Side-chain changes in a minibinder against an immunity protein 63 domain

A lone leucine stands out at this site, a hydrophobic side chain at the head of a loop crowded with glutamates and aspartates. It belongs to an immunity protein 63 domain-containing protein from Verrucomicrobiota, of which the sequence below may be a single domain. Every structure and effect on binding described here was computed, and none was measured.

Target sequence: MDLYHTTDMDGVSELNPDEARMEQLIAQLDMPHFEEADHPDLSLVHDPSGWTLTLYPSGIVTYENLEDEDDQPRFMTGILRAKALQLWKSLARGDIEGLNGLPWLRDEV

Starting binder, 66 residues: HLTEKEQYLIAFATVFNKALEKAEEHIDKLENSSDEEKRKRIRRKIGRIIISLDVLGNAYKATAAQ

Here is the predicted structure of the unmutated complex.
């Protein structure tokens, strides 16, 4: 059983949203007032592993583990909404090896 | 043989307990860290784990009440 939750622009969390609901959530990134919201990002957490994908309106996606004290988040840029959905689906099904193999960048510390 | 309800309850409780243990580990690391940027990142991770605990705990209670 895969357990994951999303947190939306209003700070509302949902357990195990399906693909159609993920699409609705991702569409929030294009709402005119998104950056004025309390949480101007969207996240999905794979609860058993702590891996987290956070989406931004700019097309930046970050990838970090909540259980890891080590700690520059990985990121990619230019990620279109359809690709963001695929990344969330991969994490929701626990495909950590697949996600870790993507060309993530890291900021200089 | 576990019922479907029992399978969900066990899954919620199991993941909840792991998340709680990780939050405790992060709290211990705050006590041992003087770097304010690292402490800020650790506090943020604790906060996100608290959200996981809330979601899993509410799911457990809702399922148990059925």
């Amino acid at each position: 059983m895969d357990l994951y939750h999303t947190t939306d622009m209003d700070g509302v969390s949902e357990l195990n949203p399906d693909e159609a609901r993920m699409e609705q959530l991702i569409a929030q990134l294009d709402m005119p007032h998104f950056e004025e919201a309390d949480h101007p990002d969207l996240s999905l957490v794979h609860d058993p592993s702590g891996w987290t994908l956070t989406l931004y309106p700019s097309g930046i996606v970050t990838y970090e583990n909540l259980e890891d004290e080590d700690d520059q988040p990985r990121f990619m840029t230019g990620i279109l909404r359809a690709k963001a959905l695929q990344l969330w689906k991969s994490l929701a099904r626990g495909d950590i090896e697949g996600l870790n193999g993507l060309p993530w960048l890291r900021d200089e510390v | 043989h576990l019922t479907e309800k029992e399978q969900y309850l066990i899954a919620f409780a199991t993941v909840f307990n792991k998340a709680l243990e990780k939050a405790e580990e992060h709290i211990d690391k705050l006590e041992n860290s003087s770097d304010e940027e690292k402490r800020k990142r650790i506090r943020r991770k604790i906060g996100r784990i608290i959200i996981s605990l809330d979601v899993l705990g509410n799911a457990y209670k809702a399922t148990a009440a059925q």

That leucine is the target's Leu66, and the acidic run follows from Glu67 to Asp71. The starting binder met this region with Lys18, Lys22, His26 and Lys29 from helix 1, and Arg44, Lys45 and Arg48 from helix 2. Its Phe12, Val15 and Val55 covered a more hydrophobic patch around target Leu3, His5, Leu15 and Pro48. Each trial altered the running best, initially this design, and was compared with it.

Trial 1. Changing His26 to Phe in helix 1 left predicted binding about the same, and the change was not kept. The histidine had hydrogen-bonded to the backbone of target Leu66 and rested against Glu67. Phenylalanine gave up that bond but lay against Leu66, Glu67 and Glu69, while binder Lys22 gained a bond to the target's Glu67 backbone. The gains may have offset the loss.

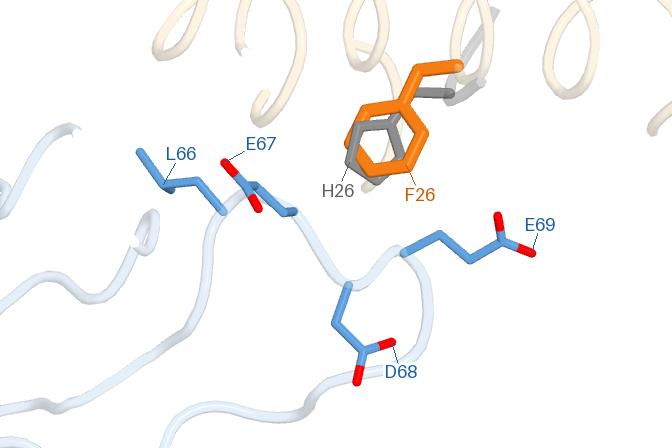
His26 to Phe, with the old side chain in gray, the new one in orange, and target Leu66, Glu67, Asp68 and Glu69 in blue. Dashes in these pictures mark polar contacts in a single prediction; the description keeps to bonds found in a majority of the models.

Trial 2. With His26 changed to Lys, the design ranked lower. Lysine still touched target Glu67, but its backbone hydrogen bond went to Asp68 instead of Leu66, and binder Val15 lost contact with target Leu3. Despite the acidic surroundings, a ring may fit here better than a flexible, positively charged chain. His26 stayed.

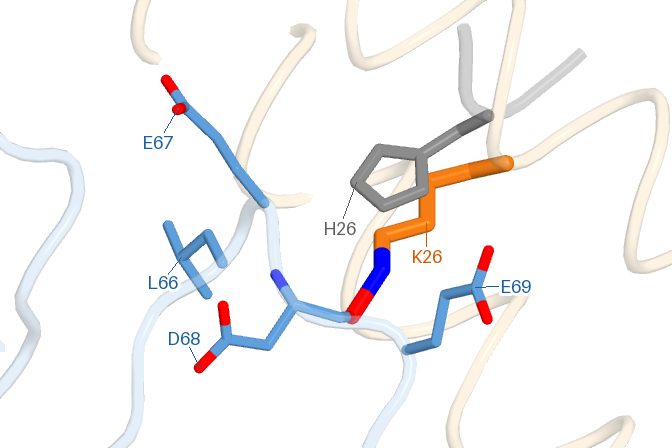
His26 to Lys, beside target Leu66 through Glu69.

Trial 3. Val55 to Leu, in helix 2, made little difference to predicted binding and was set aside. Valine had touched target His5 and Leu15, whereas the longer leucine touched His5 and Ser13. Binder Ile51 also reached His5, but binder Phe12 lost target Leu15, so the packing seems to have shifted without improving.

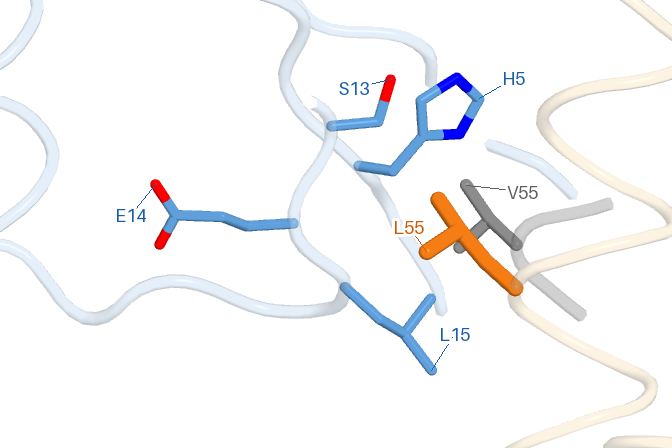
Val55 to Leu, with target His5, Ser13 and Leu15.

Trial 4. Phe12 to Asn together with Arg44 to Lys made the design far less likely to bind, by the model, and neither was kept. Phe12 had covered target Leu3 and Leu15, and Arg44 had formed a salt bridge with target Glu64. The variant could not be placed reliably on the target. A polar amide facing leucines is a plausible cause, but the changes were not tested separately.

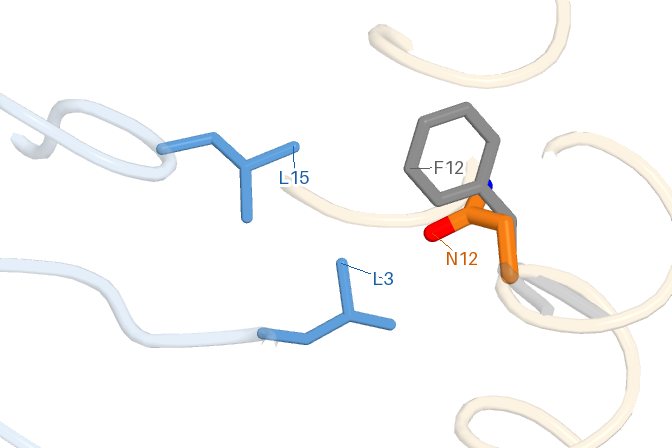
Phe12 to Asn near target Leu3 and Leu15, with the variant laid onto the earlier design's pose.

Trial 5. Ile42 to Leu, in helix 2, was predicted to boost binding greatly, and this variant became the running best. Isoleucine had made no consistent contact, while leucine rested against target Glu69. Binder His26 also reached Glu69, and binder Arg41 and Lys45 gained hydrogen bonds to the target backbone at Glu69 and Asp71, respectively. Moving the side chain's branch one carbon outward may have let the acidic loop settle more closely against both helices.

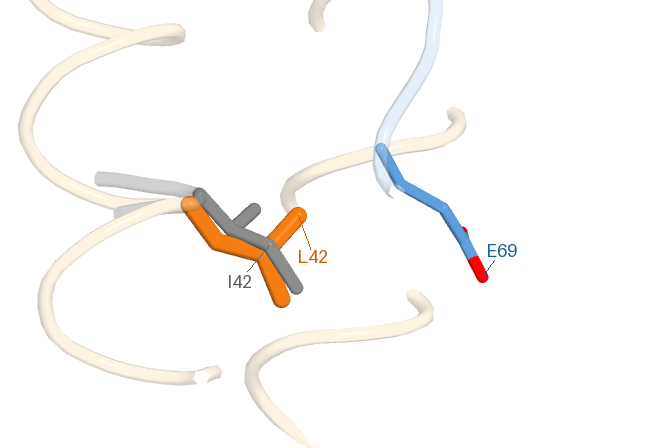
Ile42 to Leu, with target Glu69.

Trial 6. Predicted binding was stronger after Arg44 was changed to Tyr, and the change was carried forward. Arginine's salt bridge with target Glu64 gave way to a hydrogen bond and packing against the same residue. Elsewhere, binder His26 gained contact with target Asp68 and binder Ile51 with target His5, though Arg41 lost its backbone bond. Tyrosine may suit this spot because it offers the glutamate both a hydroxyl and a broad ring.

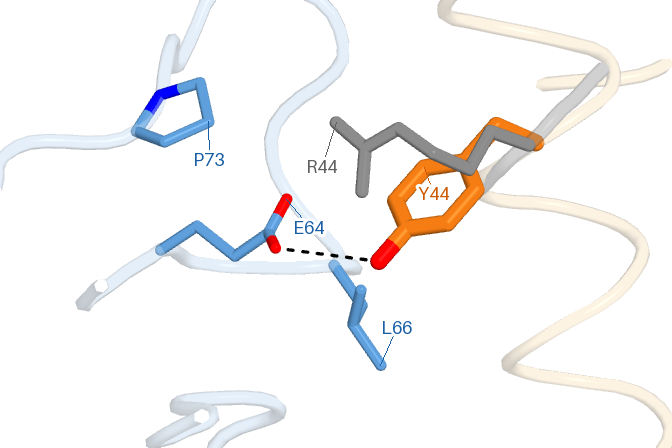
Arg44 to Tyr, with target Glu64, Leu66 and Pro73.

Trial 7. Lys45 to Arg, in helix 2, ranked about level with the running best, so lysine stayed. It had hydrogen-bonded to the target backbone at Asn65, Asp68 and Asp71 while leaning on Leu66. Arginine kept all of this except the Asn65 bond and added salt bridges to Glu64 and Asp71. However, binder Tyr44 lost its hold on Glu64, which may have cancelled the benefit.

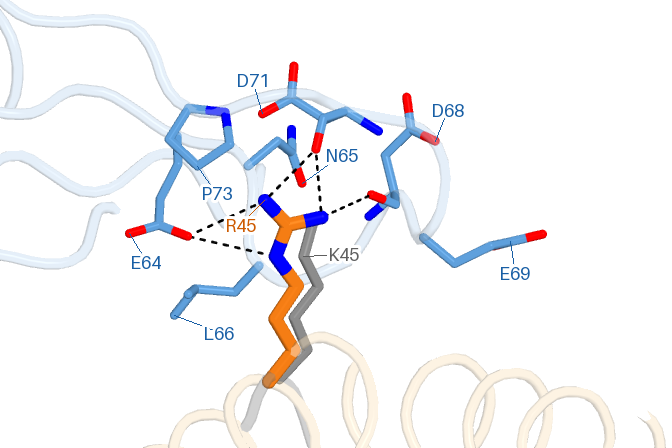
Lys45 to Arg, among target Glu64, Asn65, Leu66, Asp68 and Asp71.

Trial 8. Changing Ser52 to Ala in helix 2 had no clear effect on predicted binding. Serine's hydrogen bond to target Asp47 disappeared, and alanine only grazed His5 and Asp47. The bond apparently contributed little, as can happen when water is an equally good partner. The running best retained serine.

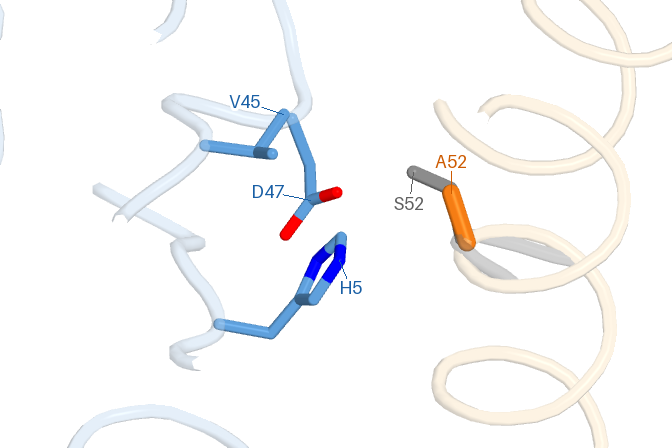
Ser52 to Ala, with target His5, Val45 and Asp47.

Trial 9. Lys29 to Arg, in helix 1, left the design about as likely to bind, by the model, and was not adopted. Both side chains formed a salt bridge with target Glu69. Arginine also lay against that glutamate, and binder Lys38 paired with it too, suggesting that further charge pairing there had little to add.

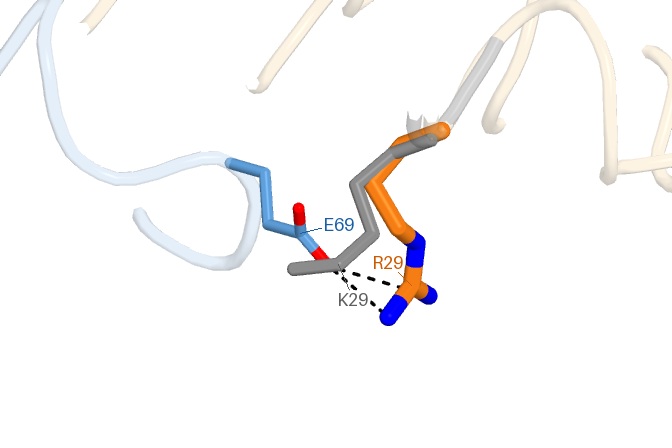
Lys29 to Arg, beside target Glu69.

Trial 10. Arg48 to Thr, in helix 2, was predicted to diminish binding sharply and was dropped. In the running best, arginine hydrogen-bonded to target Ser43 and lay against Leu66. Threonine kept only the Leu66 contact. Binder Tyr44 also lost target Glu64, and binder Lys45 lost its bond to the target's Asp71 backbone. The long arginine may both reach the target's strand and steady its own neighbours, which a short, branched residue would struggle to do.

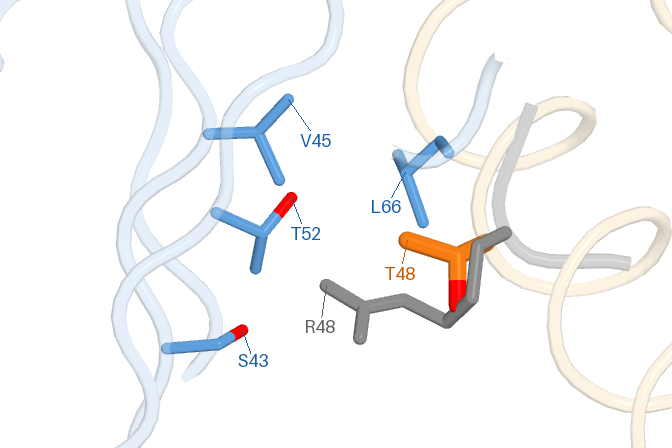
Arg48 to Thr, with target Ser43, Val45, Thr52 and Leu66.

Trial 11. The pair Ala11 to Val and Ile51 to Ser ranked far lower, and both were discarded. In helix 1, valine pressed against target Met1 and Leu3, which alanine had only brushed. In helix 2, serine hardly reached target His5, where isoleucine had packed. Binder Phe12 and Leu42 also lost target Leu15 and Glu69, respectively. Removing hydrophobic bulk at position 51 may have unsettled the helices, but the valine cannot be ruled out.

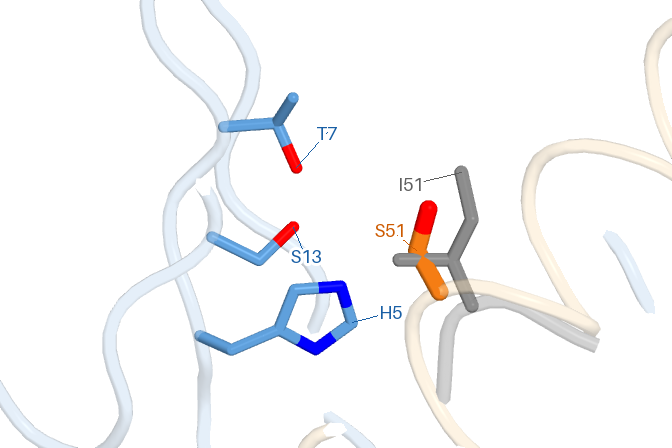
Ile51 to Ser, with target His5, Thr7 and Ser13.

Trial 12. Predicted binding held steady when Lys29 was changed to Asn, and lysine remained. The salt bridge to target Glu69 became a hydrogen bond with some packing, while binder Lys38 formed its own salt bridge to that glutamate. A charge at position 29 therefore seemed dispensable, perhaps because another lysine could stand in.

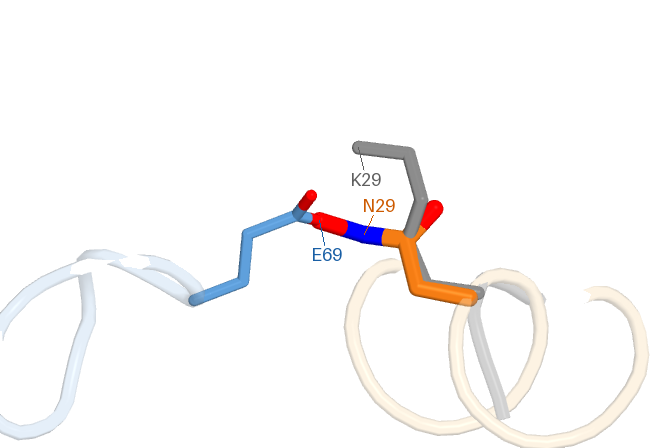
Lys29 to Asn, beside target Glu69.

Trial 13. Ala11 to Tyr combined with Phe12 to Leu made the design more likely to bind, by the model, and both entered the running best. Where alanine had scarcely met the target, tyrosine hydrogen-bonded to Asp2 and lay against Asp2 and Leu3. Leucine kept phenylalanine's contact with target Leu3 but not Leu15. Binder Leu56 gained target Asp47, while binder Tyr8 and Ile51 lost target Met1 and His5, respectively. The pair may fit the target's N-terminus better, though neither change can be credited alone.

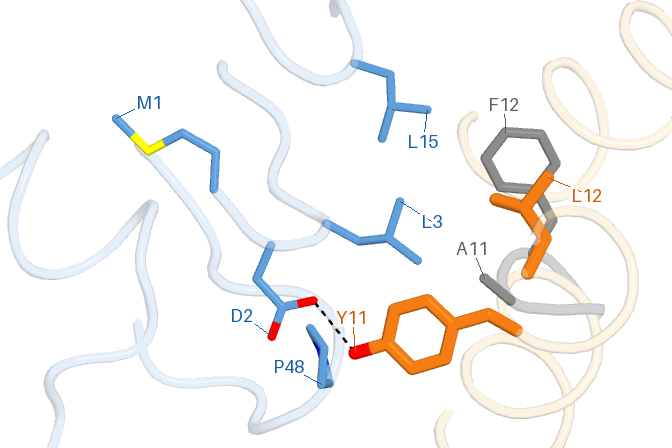
Ala11 to Tyr and Phe12 to Leu, with target Met1, Asp2, Leu3, Leu15 and Pro48.

Trial 14. With Leu56 changed to Phe in helix 2, predicted binding was much weaker, so leucine stayed. The ring kept leucine's contact with target Asp47 and added Leu3. However, binder Tyr11 lost its hydrogen bond to target Asp2, and binder Val15 came away from target Asp47 and Pro48. The larger side chain probably crowded a patch that helix 1 already filled.

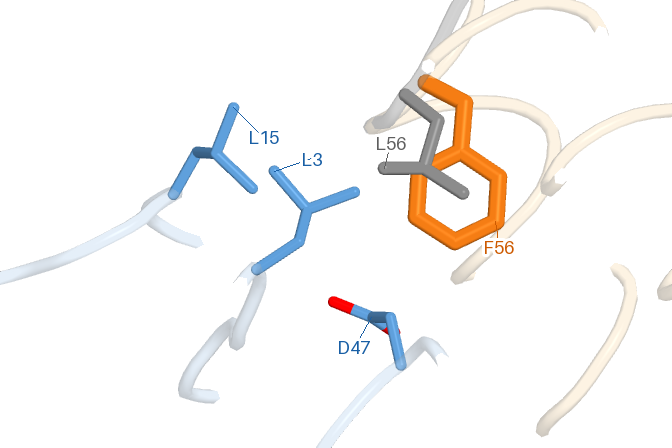
Leu56 to Phe, with target Leu3, Leu15 and Asp47.

Trial 15. His26 to Tyr plus Lys45 to Glu ranked far lower and went no further. Both original residues had hydrogen-bonded to the backbone of the target's acidic loop, and the variant had no dependable bound arrangement. Glutamate cannot donate lysine's hydrogen bonds and would likely be repelled by the nearby carboxylates. That makes it the likelier cause, especially as phenylalanine was tolerated at position 26, but this trial did not isolate it.

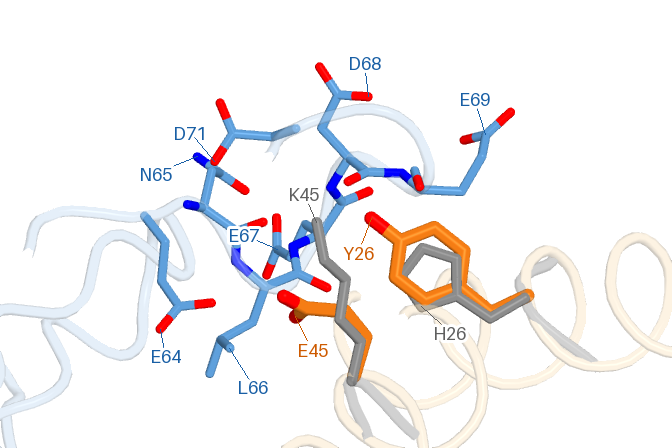
His26 to Tyr and Lys45 to Glu, laid onto the earlier design's pose near target Asn65, Leu66, Glu67, Asp68 and Asp71.

Trial 16. Arg41 to Ser, in helix 2, left the ranking essentially unchanged and was not kept. Arginine had rested against target Gln72, while serine found no lasting partner. Binder Lys45 traded a target backbone bond at Asn65 for one at Glu69. The Gln72 contact appeared to matter little.

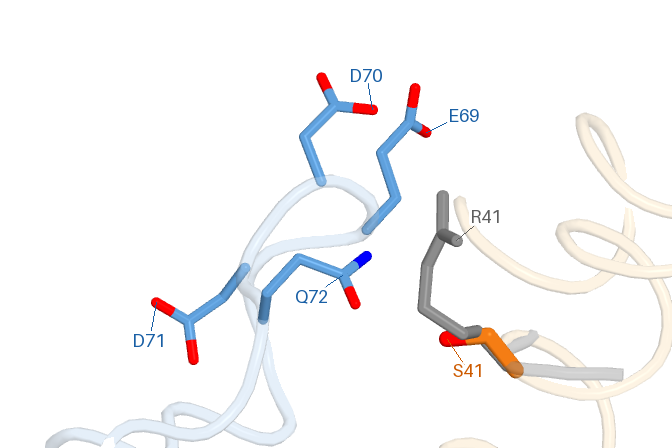
Arg41 to Ser, with target Glu69, Asp70, Asp71 and Gln72.

Trial 17. Lys45 to Tyr was predicted to diminish binding severely, and lysine was retained. No trustworthy placement emerged, so there were no new contacts to compare with lysine's bonds to target Asn65, Asp68 and Asp71. This single change showed that position 45 was sensitive even without charge reversal. Since arginine was tolerated, the loop probably needs a flexible, positively charged donor among its backbone carbonyls.

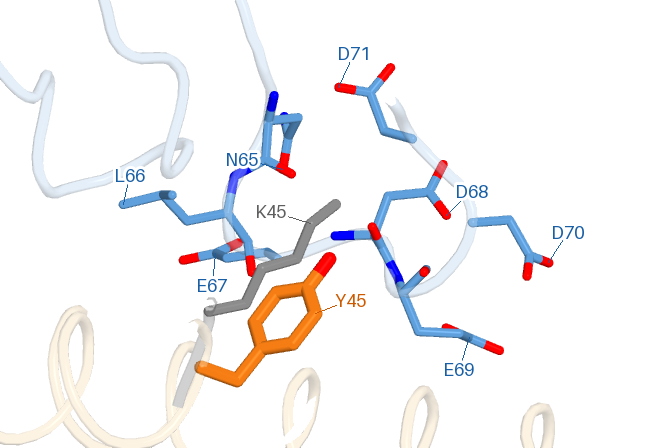
Lys45 to Tyr, laid onto the earlier design's pose beside target Asn65 through Asp71.

Trial 18. Changing Arg41 to Lys gave about the same predicted binding, and the running best stood. Lysine preserved the charge but lost the contact with target Gln72, and binder Lys45 lost its bond to the target's Asp71 backbone. Together with the serine result, this suggested a permissive position at the edge of the interface.

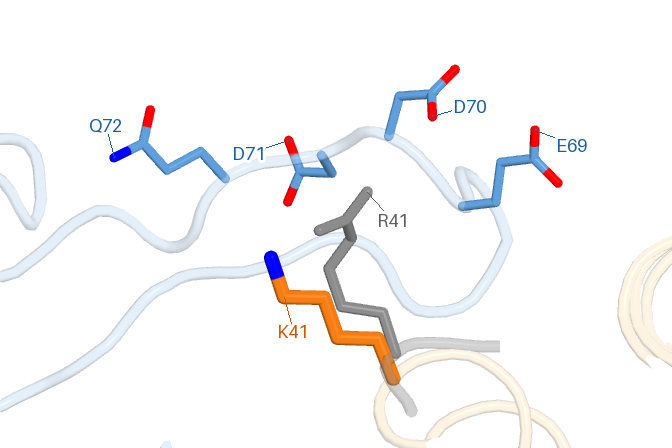
Arg41 to Lys, with target Glu69 through Gln72.

The best design overall came from trial 13 and ranked far higher than the start, with a confidently predicted interface. It carried Ala11 to Tyr, Phe12 to Leu, Ile42 to Leu and Arg44 to Tyr.

Final binder: HLTEKEQYLIYLATVFNKALEKAEEHIDKLENSSDEEKRKRLRYKIGRIIISLDVLGNAYKATAAQ

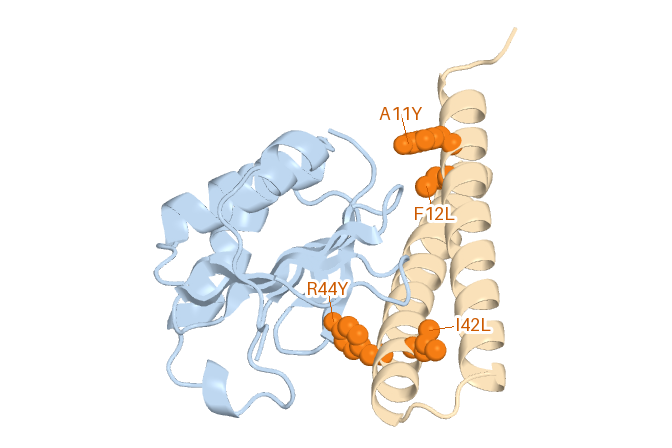
The whole final complex, with the target in pale blue, the binder in pale orange and the side chains that differ from the start as orange spheres.

Around the target's Leu66 and acidic loop, the predictions favor long, positively charged side chains at binder positions 45 and 48: lysine or arginine at 45 to bond to the loop's backbone, and arginine at 48 to reach target Ser43. They also favor packing against the acidic side chains, with binder Leu42 on target Glu69, binder Tyr44 on target Glu64, and a histidine or phenylalanine ring at binder position 26. At the target's N-terminal patch, they favor binder Tyr11 and Leu12 as a pair, alongside moderately sized aliphatic residues at 15, 55 and 56. Binder positions 29, 41 and 52 tolerated the alternatives tried.

The predictions argue against lysine at binder position 26, tyrosine at 45, threonine at 48 and phenylalanine at 56. An acid at 45 and small polar residues at 12 or 51 also look risky, although that evidence came only from paired changes. Acidic as this target is, extra salt bridges did not by themselves raise the ranking, and the predicted gains came from uncharged side chains.